The target was a right-handed beta helix domain-containing protein from Bacillota, possibly a single domain of it: MAVINVTPQMDITALIASNNVNEGDILLLEEGIYFQAVNVSKNYIRIIAKGPGVILYGKGTLSAAFTLSDVTGVAIEGIKIRHYSNNGILIESGSGNRIIDNKINNMISDGIAVVSSSGNLVWKK

The starting binder was a 117-residue nanobody (VHH): QVQLQESGGGLVQAGGSLRLSCKASGIKSNIDIWTWYRQAPGKERELVALIDDEEETSTVDSVKGRFTISRDNVQNTVYLEMNNLKPEDTAVYYCNANSISTIKQYWGQGTQVTVSS

Predicted structure:
Amino acid sequence: MAVINVTPQMDITALIASNNVNEGDILLLEEGIYFQAVNVSKNYIRIIAKGPGVILYGKGTLSAAFTLSDVTGVAIEGIKIRHYSNNGILIESGSGNRIIDNKINNMISDGIAVVSSSGNLVWKK
Amino acid sequence: QVQLQESGGGLVQAGGSLRLSCKASGIKSNIDIWTWYRQAPGKERELVALIDDEEETSTVDSVKGRFTISRDNVQNTVYLEMNNLKPEDTAVYYCNANSISTIKQYWGQGTQVTVSS
């Protein structure tokens, strides 16, 4: 298990897919504004805000801040999510993911959408 | 066109105080998130403080307890109250405003803060 510090300039989707991130690793997001739509492609990744100033901002054009497709045991914790055109967090065809203490506002659709998935925990968003 | 105008900088002795202001114009939607950044000579621009759409604030550890960010939504203005200033706070300070109507990141000219020992 490694803790990987992430800055707003880093491409999180590509980082997760890279050989530098392994299952069980923690991505610790530094405070700042992230203009990204993140696809989580590995199981057991924990994505955690370092503080209250970690904001994913979709500008009304990006679809979802986090898309968890066919993944298990992923955690999204303590992140503010604003102005995505569909969802803040989309969980699709996976299980056992945890969405904890996020603040998700100003979505066109649901803040958190769960499709064909079960065994997920949503607590304090 | 979006314009951001920072003001309130200047030369101050260590231990002193300054209040920065930044006014946004040309933004059609409500401003969601205000940030202050600073850039010292030879360094990259760094986040200093942030205030979100629910007025929750965040400040970096090096200025925590000394700097306070606030906003005035009627005037489209953000403030940075800087107390107990140190020479390490010397930098050009920039504000940034985020709303759904802004397509690009816009940076003004900044305001110079110089803290002498």
């Amino acid at each position: 298990m490694a803790v990987i510090n992430v800055t707003p300039q880093m491409d999180i989707t590509a980082l997760i897919a890279s050989n530098n991130v392994n299952e069980g690793d923690i991505l610790l997001l530094e405070e700042g504004i992230y203009f990204q739509a993140v696809n989580v492609s590995k199981n057991y990744i924990r994505i955690i805000a370092k503080g209250p100033g970690v904001i994913l901002y979709g500008k009304g054009t990006l679809s979802a801040a986090f898309t968890l497709s066919d993944v298990t045991g992923v955690a999204i914790e303590g992140i503010k999510i604003r102005h995505y055109s569909n969802n803040g967090i989309l969980i699709e065809s996976g299980s056992g993911n945890r969405i904890i203490d996020n603040k998700i506002n100003n979505m066109i659709s649901d803040g958190i959408a769960v499709v064909s998935s079960s065994g997920n925990l949503v607590w304090k968003k | 066109q979006v314009q951001l105008q920072e003001s309130g900088g200047g030369l101050v002795q260590a231990g002193g105080s300054l209040r920065l202001s930044c006014k946004a114009s040309g933004i059609k939607s409500n401003i969601d998130i205000w940030t202050w950044y600073r850039q010292a000579p030879g360094k990259e621009r760094e986040l200093v403080a942030l205030i979100d759409d629910e007025e929750e604030t965040s400040t970096v550890d090096s200025v925590k307890g000394r700097f306070t960010i606030s906003r005035d939504n009627v005037q489209n203005t953000v403030y940075l109250e800087m107390n107990n200033l140190k020479p390490e706070d010397t930098a050009v300070y920039y504000c940034n405003a985020n709303s759904i109507s802004t397509i690009k990141q816009y940076w003004g000219q900044g305001t110079q803060v110089t803290v002498s020992s």

The site on the target comprised the strand residues G32, I33, I55, Y57, K80 and R82 and the loop residues E31, F35, P52, G53, K59, G60, T61, H83 and N106. Numbering runs sequentially along each chain and follows no antibody scheme. All structures and effects on binding described here were computed, and none was measured. The starting design served as the current lead until a variant outperformed it.

The first variant, I33->L, altered a CDR1 residue that packed against the target's I33, I55 and Y57. It was predicted to bind far more weakly, and no reliable pose emerged. Leucine is as hydrophobic as isoleucine but branches differently, so shape may have mattered in this setting.

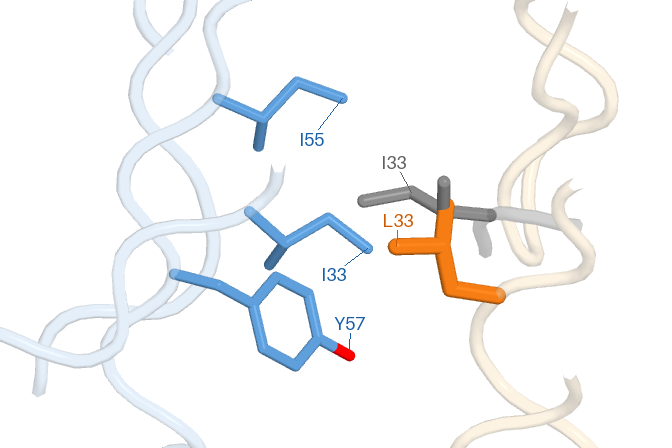
Binder change I33->L, with the old side chain in gray, the new one in orange and the target's I33, I55 and Y57 in blue. Throughout, dashed lines are the polar contacts of just the one model drawn; only those that persist from model to model count as bonds in the text.

I33->R + E56->N replaced the same isoleucine along with a CDR2 glutamate that formed salt bridges with the target's K80 and K103. Predicted binding was much weaker, with no dependable placement of the binder. A charge on a hydrophobic patch and the loss of salt bridges could each have contributed.

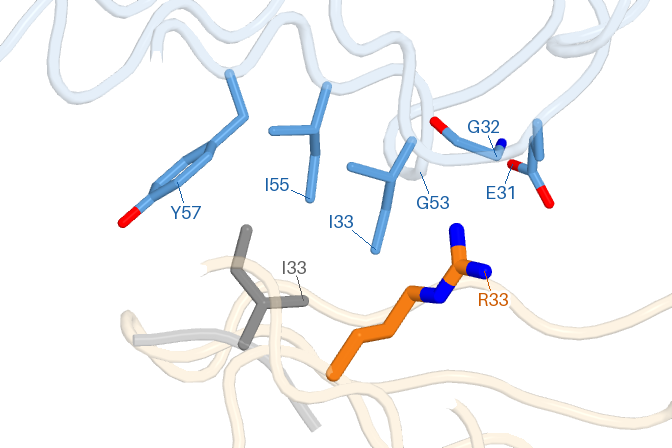
Binder change I33->R near the target's I33, I55 and Y57.

I103->Q changed a CDR3 residue that had no consistent contact with the target. This variant was predicted to bind far more weakly and could not be positioned with confidence. The contacts offered no explanation.

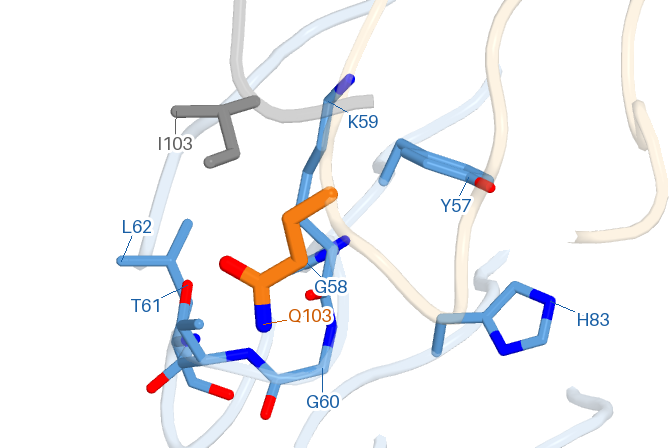
Binder change I103->Q, laid onto the earlier design's pose, near the target's K59, G60 and T61.

In CDR2, S58->T added a methyl group to a serine that was hydrogen-bonded to the target's E31. The variant was predicted to bind more weakly. Threonine rested against the target's G53 instead. The binder's N98 gained packing on target F35, while its T102 lost a hydrogen bond to target K59. The new packing apparently did not make up for the lost polar contacts.

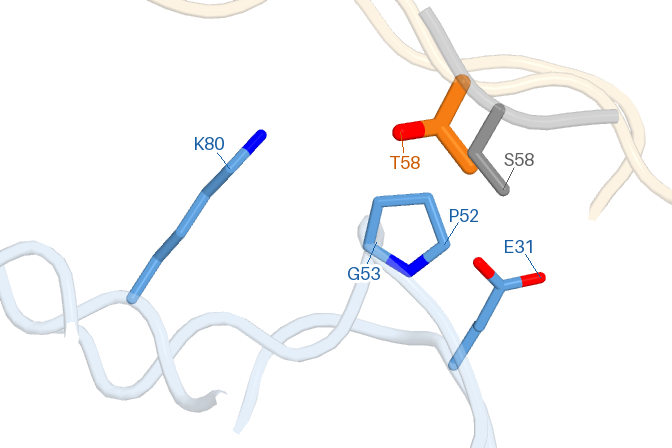
Binder change S58->T near the target's E31, P52, G53 and K80.

D32->S + I33->K + T57->S involved both CDR1 and CDR2. The binder's D32 had hydrogen-bonded to target Y57 and H83 and packed on Y57, its I33 had covered the hydrophobic patch, and its T57 had grazed target P52. Much weaker binding was predicted, and the pose was unresolved. Lysine was probably a poor match for the patch, although its effect could not be separated from the others.

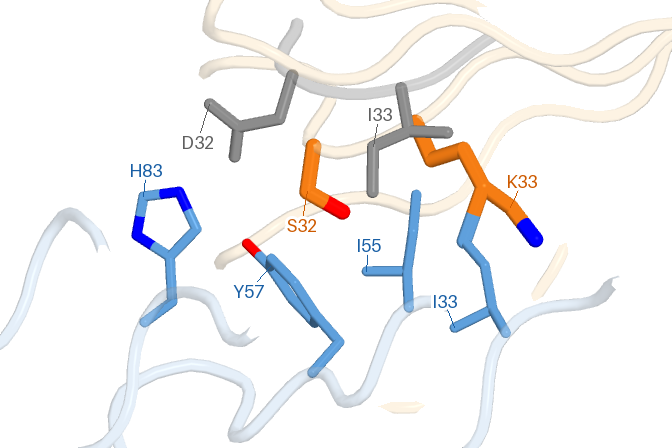
Binder changes I33->K and D32->S near the target's I33, I55, Y57 and H83.

I33->L + N98->L + I103->Q combined two earlier changes, at the patch-facing isoleucine and the non-contacting one, with replacement of a CDR3 asparagine that only brushed the target's I33, F35, Y57 and K59. This variant was predicted to bind more tightly and became the current lead, carrying all three changes forward.

The pose shifted. L98 packed against target F35, Y57 and K59, L33 lay on Y57, and Q103 hydrogen-bonded to the backbone of K59. The binder's T35 and framework L47 gained packing on target I33, and L47 also on G32, while its D32 lost its hold on target Y57 and H83. Leucine plausibly suited the aromatic rings and the lysine's aliphatic stem better than asparagine had. However, N98->L was not tested alone, and each of the other changes had been unfavorable singly, so the gain belonged to the combination.

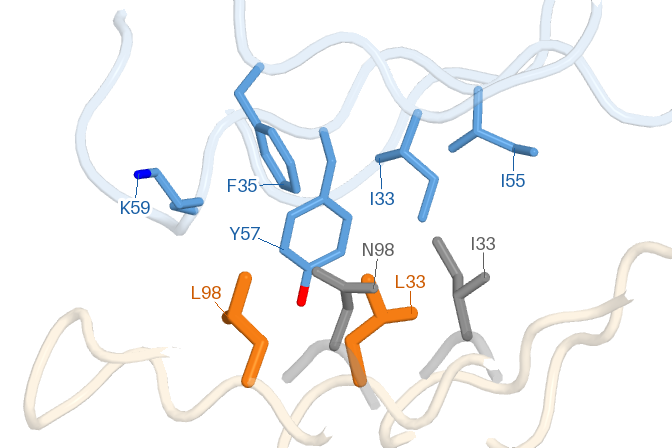
Binder changes N98->L and I33->L near the target's I33, F35, I55, Y57 and K59.

D32->E + T59->S altered two binder residues at the margin of the new interface: D32 lightly touched target Y57, and T59 skimmed target E31, P52 and G53. The pair was predicted to bind far more weakly than the current lead and gave no trustworthy pose. Such faint contacts did not account for the size of the effect.

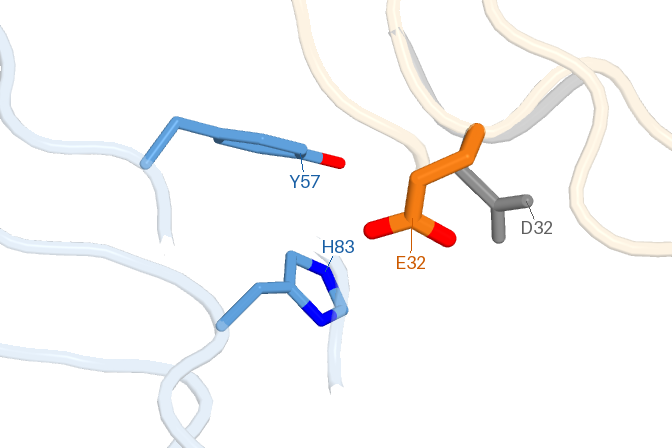
Binder change D32->E, laid onto the earlier design's pose, near the target's Y57 and H83.

D52->I + E54->D changed two acidic CDR2 residues. In the current lead, D52 formed a salt bridge with target R82, and E54 hydrogen-bonded to and packed against target N106. Tighter binding was predicted, and this variant became the current lead. I52 packed on R82, whereas D54 made no lasting contact. The binder also lost T35's packing on target I33, L47's on target G53 and E56's salt bridge to target K103. Isoleucine may have fitted the aliphatic part of the arginine, but the contacts did not readily explain the gain, and neither change was isolated.

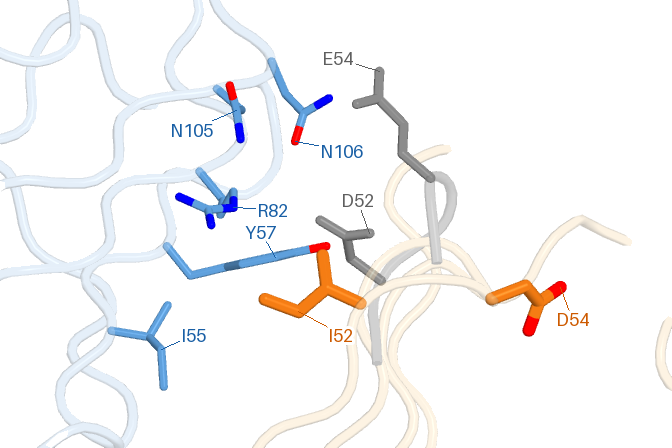
Binder changes D52->I and E54->D near the target's I55, Y57, R82 and N106.

I52->R + I100->V replaced the isoleucine lying on target R82 and a CDR3 isoleucine that packed against target K59 and H83. The variant was predicted to bind much more weakly, with no settled pose. Arginine may have been repelled by R82, and the smaller valine may have left a gap.

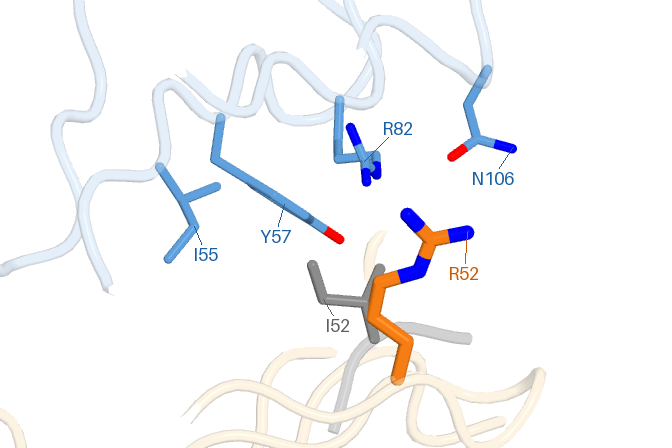
Binder change I52->R, laid onto the earlier design's pose, near the target's I55, Y57, R82 and N106.

D32->E + L98->I lengthened the aspartate that grazed target Y57 and reshaped the leucine that covered target F35, Y57 and K59. Predicted binding weakened sharply. E32 only brushed Y57 and H83, and I98 kept F35 and Y57 but lost K59. Despite gains elsewhere, including a salt bridge from binder D53 to target R82, the binder's S58 lost a hydrogen bond to target K80, and its framework V60 and D61 lifted off target E31 and P52. Altered branching at position 98 may have disturbed the fit, but D32->E, present in an earlier weak variant too, could equally have been responsible.

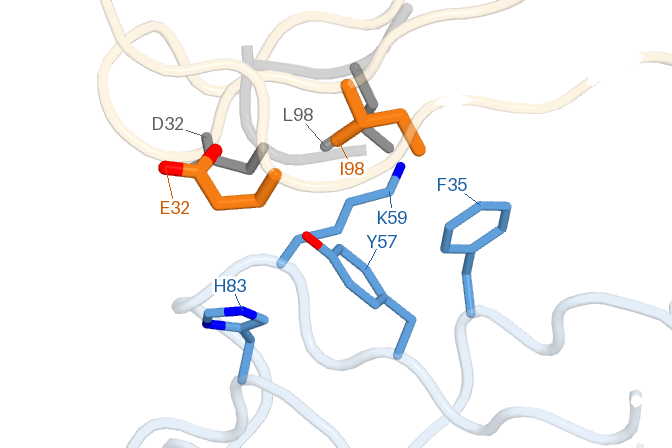
Binder changes L98->I and D32->E near the target's F35, Y57, K59 and H83.

E56->D + L98->F + Q105->E changed a glutamate now paired with target R82, the same CDR3 leucine, and a CDR3 glutamine that just reached target F35. This variant was predicted to bind more weakly. D56 formed salt bridges with both K80 and R82, but F98 packed only on K59, and E105 had no stable contact. The binder's L33 and I52 gained hydrophobic contacts, while its L47, S58 and V60 lost contacts with target I33, K80 and E31, respectively. Phenylalanine may have been too bulky for the leucine's place, and the added salt bridge did not rescue the combination.

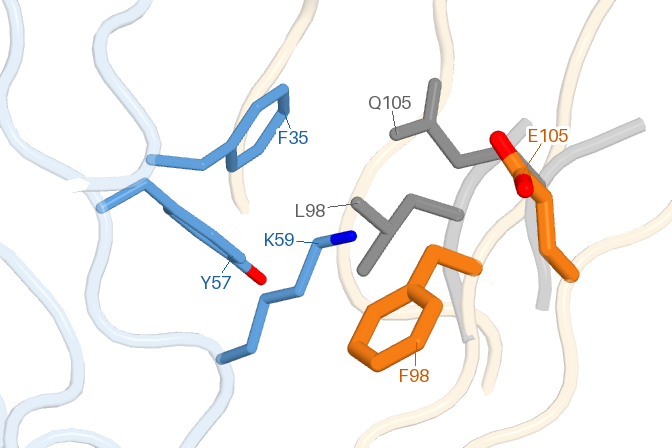
Binder changes L98->F and Q105->E near the target's F35, Y57 and K59.

L33->V + D53->H + S58->H replaced the leucine on target Y57, a CDR2 aspartate that hydrogen-bonded to and packed on target H83, and the serine bonded to target K80. Far weaker binding was predicted, and the binder found no convincing position. Shorter reach at 33, loss of the carboxylate at 53 and crowding at 58 were all possible causes.

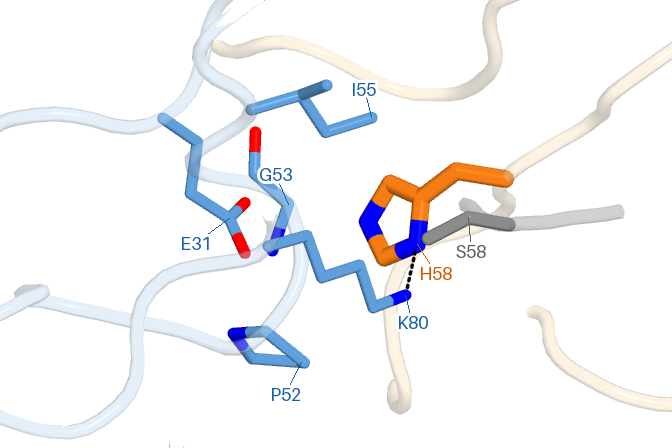
Binder change S58->H near the target's E31, P52, G53, I55 and K80.

L33->P + D53->G again changed the residues facing target Y57 and H83. The variant was predicted to bind much more weakly. P33 packed against the target's I33, F35 and Y57, and the binder's D32 regained hydrogen bonds to Y57, but the glycine made no steady contact. The binder's L47 moved from target G32 and I33 to E31, and its I52 left target R82. Losing the link to H83 or altering the loop backbones may have outweighed the proline's broader packing.

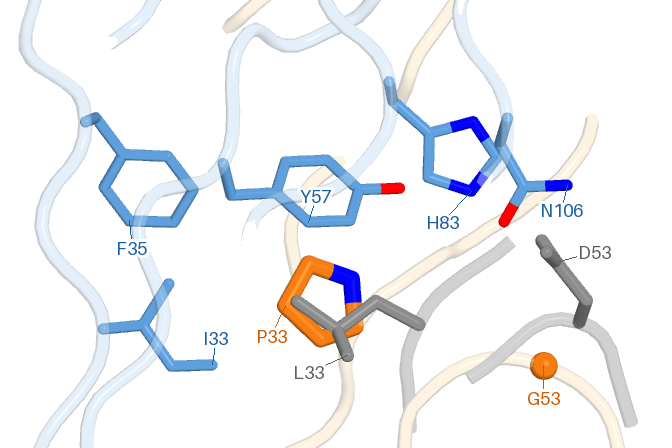
Binder changes L33->P and D53->G near the target's I33, F35, Y57 and H83.

T35->R changed a CDR1 threonine that made only glancing contact with the target's I33. On its own, it gave far weaker predicted binding and no credible pose. A long, charged side chain probably could not be accommodated beside this hydrophobic surface.

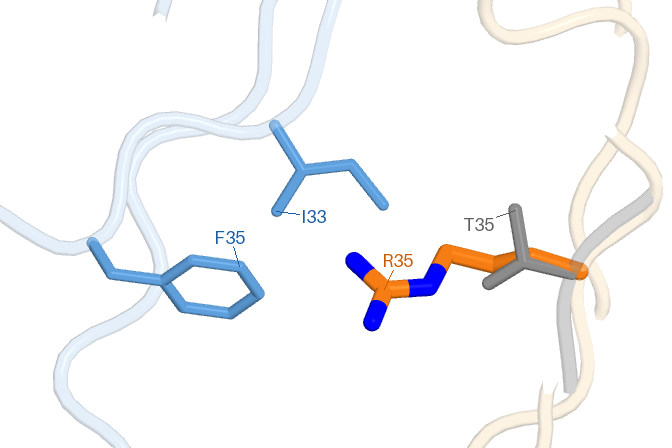
Binder change T35->R, laid onto the earlier design's pose, near the target's I33 and F35.

S58->T was then repeated in the current lead, where the serine hydrogen-bonded to target K80 instead of E31. This time the variant was predicted to bind more tightly, and it became the current lead. T58 gave up the hydrogen bond and only lightly touched target P52, G53 and K80, while the binder's L47 regained its packing on G53. The methyl group may have helped seat this edge of the interface. The reversal from the earlier result suggested that its value depended on the pose and surrounding sequence.

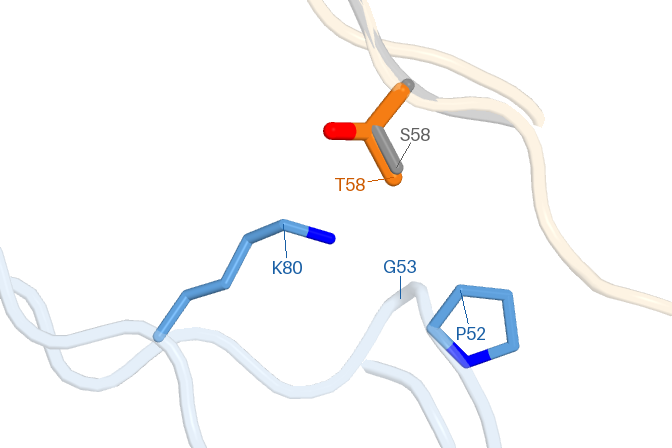
Binder change S58->T near the target's P52, G53 and K80.

L98->E + I100->Y replaced the CDR3 residues that packed on target F35, Y57 and K59 and on target K59 and H83, respectively. Predicted binding was much weaker, and no reliable pose was obtained. Burying a carboxylate against aromatic rings was probably costly, and tyrosine may have been too large.

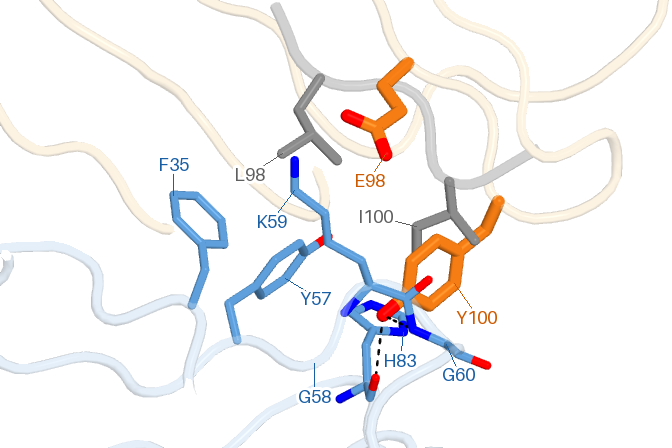
Binder changes I100->Y and L98->E near the target's F35, Y57, K59 and H83.

The best design overall carried I33->L + D52->I + E54->D + S58->T + N98->L + I103->Q. It was predicted to bind far more tightly than the starting design, and its interface was modelled with confidence.

Its sequence was: QVQLQESGGGLVQAGGSLRLSCKASGIKSNIDLWTWYRQAPGKERELVALIIDDEETTTVDSVKGRFTISRDNVQNTVYLEMNNLKPEDTAVYYCNALSISTQKQYWGQGTQVTVSS

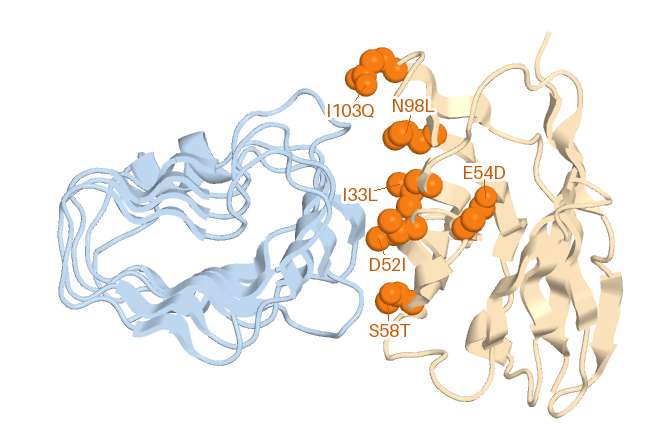
The whole final complex, with the target in pale blue, the binder in pale orange and the side chains that differ from the start as orange spheres.

Taken together, the predictions favored aliphatic side chains over the target's hydrophobic surface. The binder's L33 covered target I33 and Y57, L50 covered I33 and I55, L98 covered F35, Y57 and K59, and I100 covered K59 and H83. The framework also took part, with L47 on target G32, I33 and G53, V60 on E31, and D61 on P52 and hydrogen-bonded through its backbone to E31. Around this core, the favored arrangement placed the binder's I52 and acidic E56 against target R82, D53 against target H83, Q103 at the backbone of target K59, and a small threonine at position 58.

The predictions disfavored arginine at binder position 35, as well as variants containing a positive charge at 33 or 52, glutamate at 32, or replacements for D53, L98 or I100, although these were seen only in combinations. Extra salt bridges or broader local packing did not ensure tighter predicted binding. Preferences at binder positions 33, 58 and 103 depended on context, so the predictions favored these residues as a set within one pose.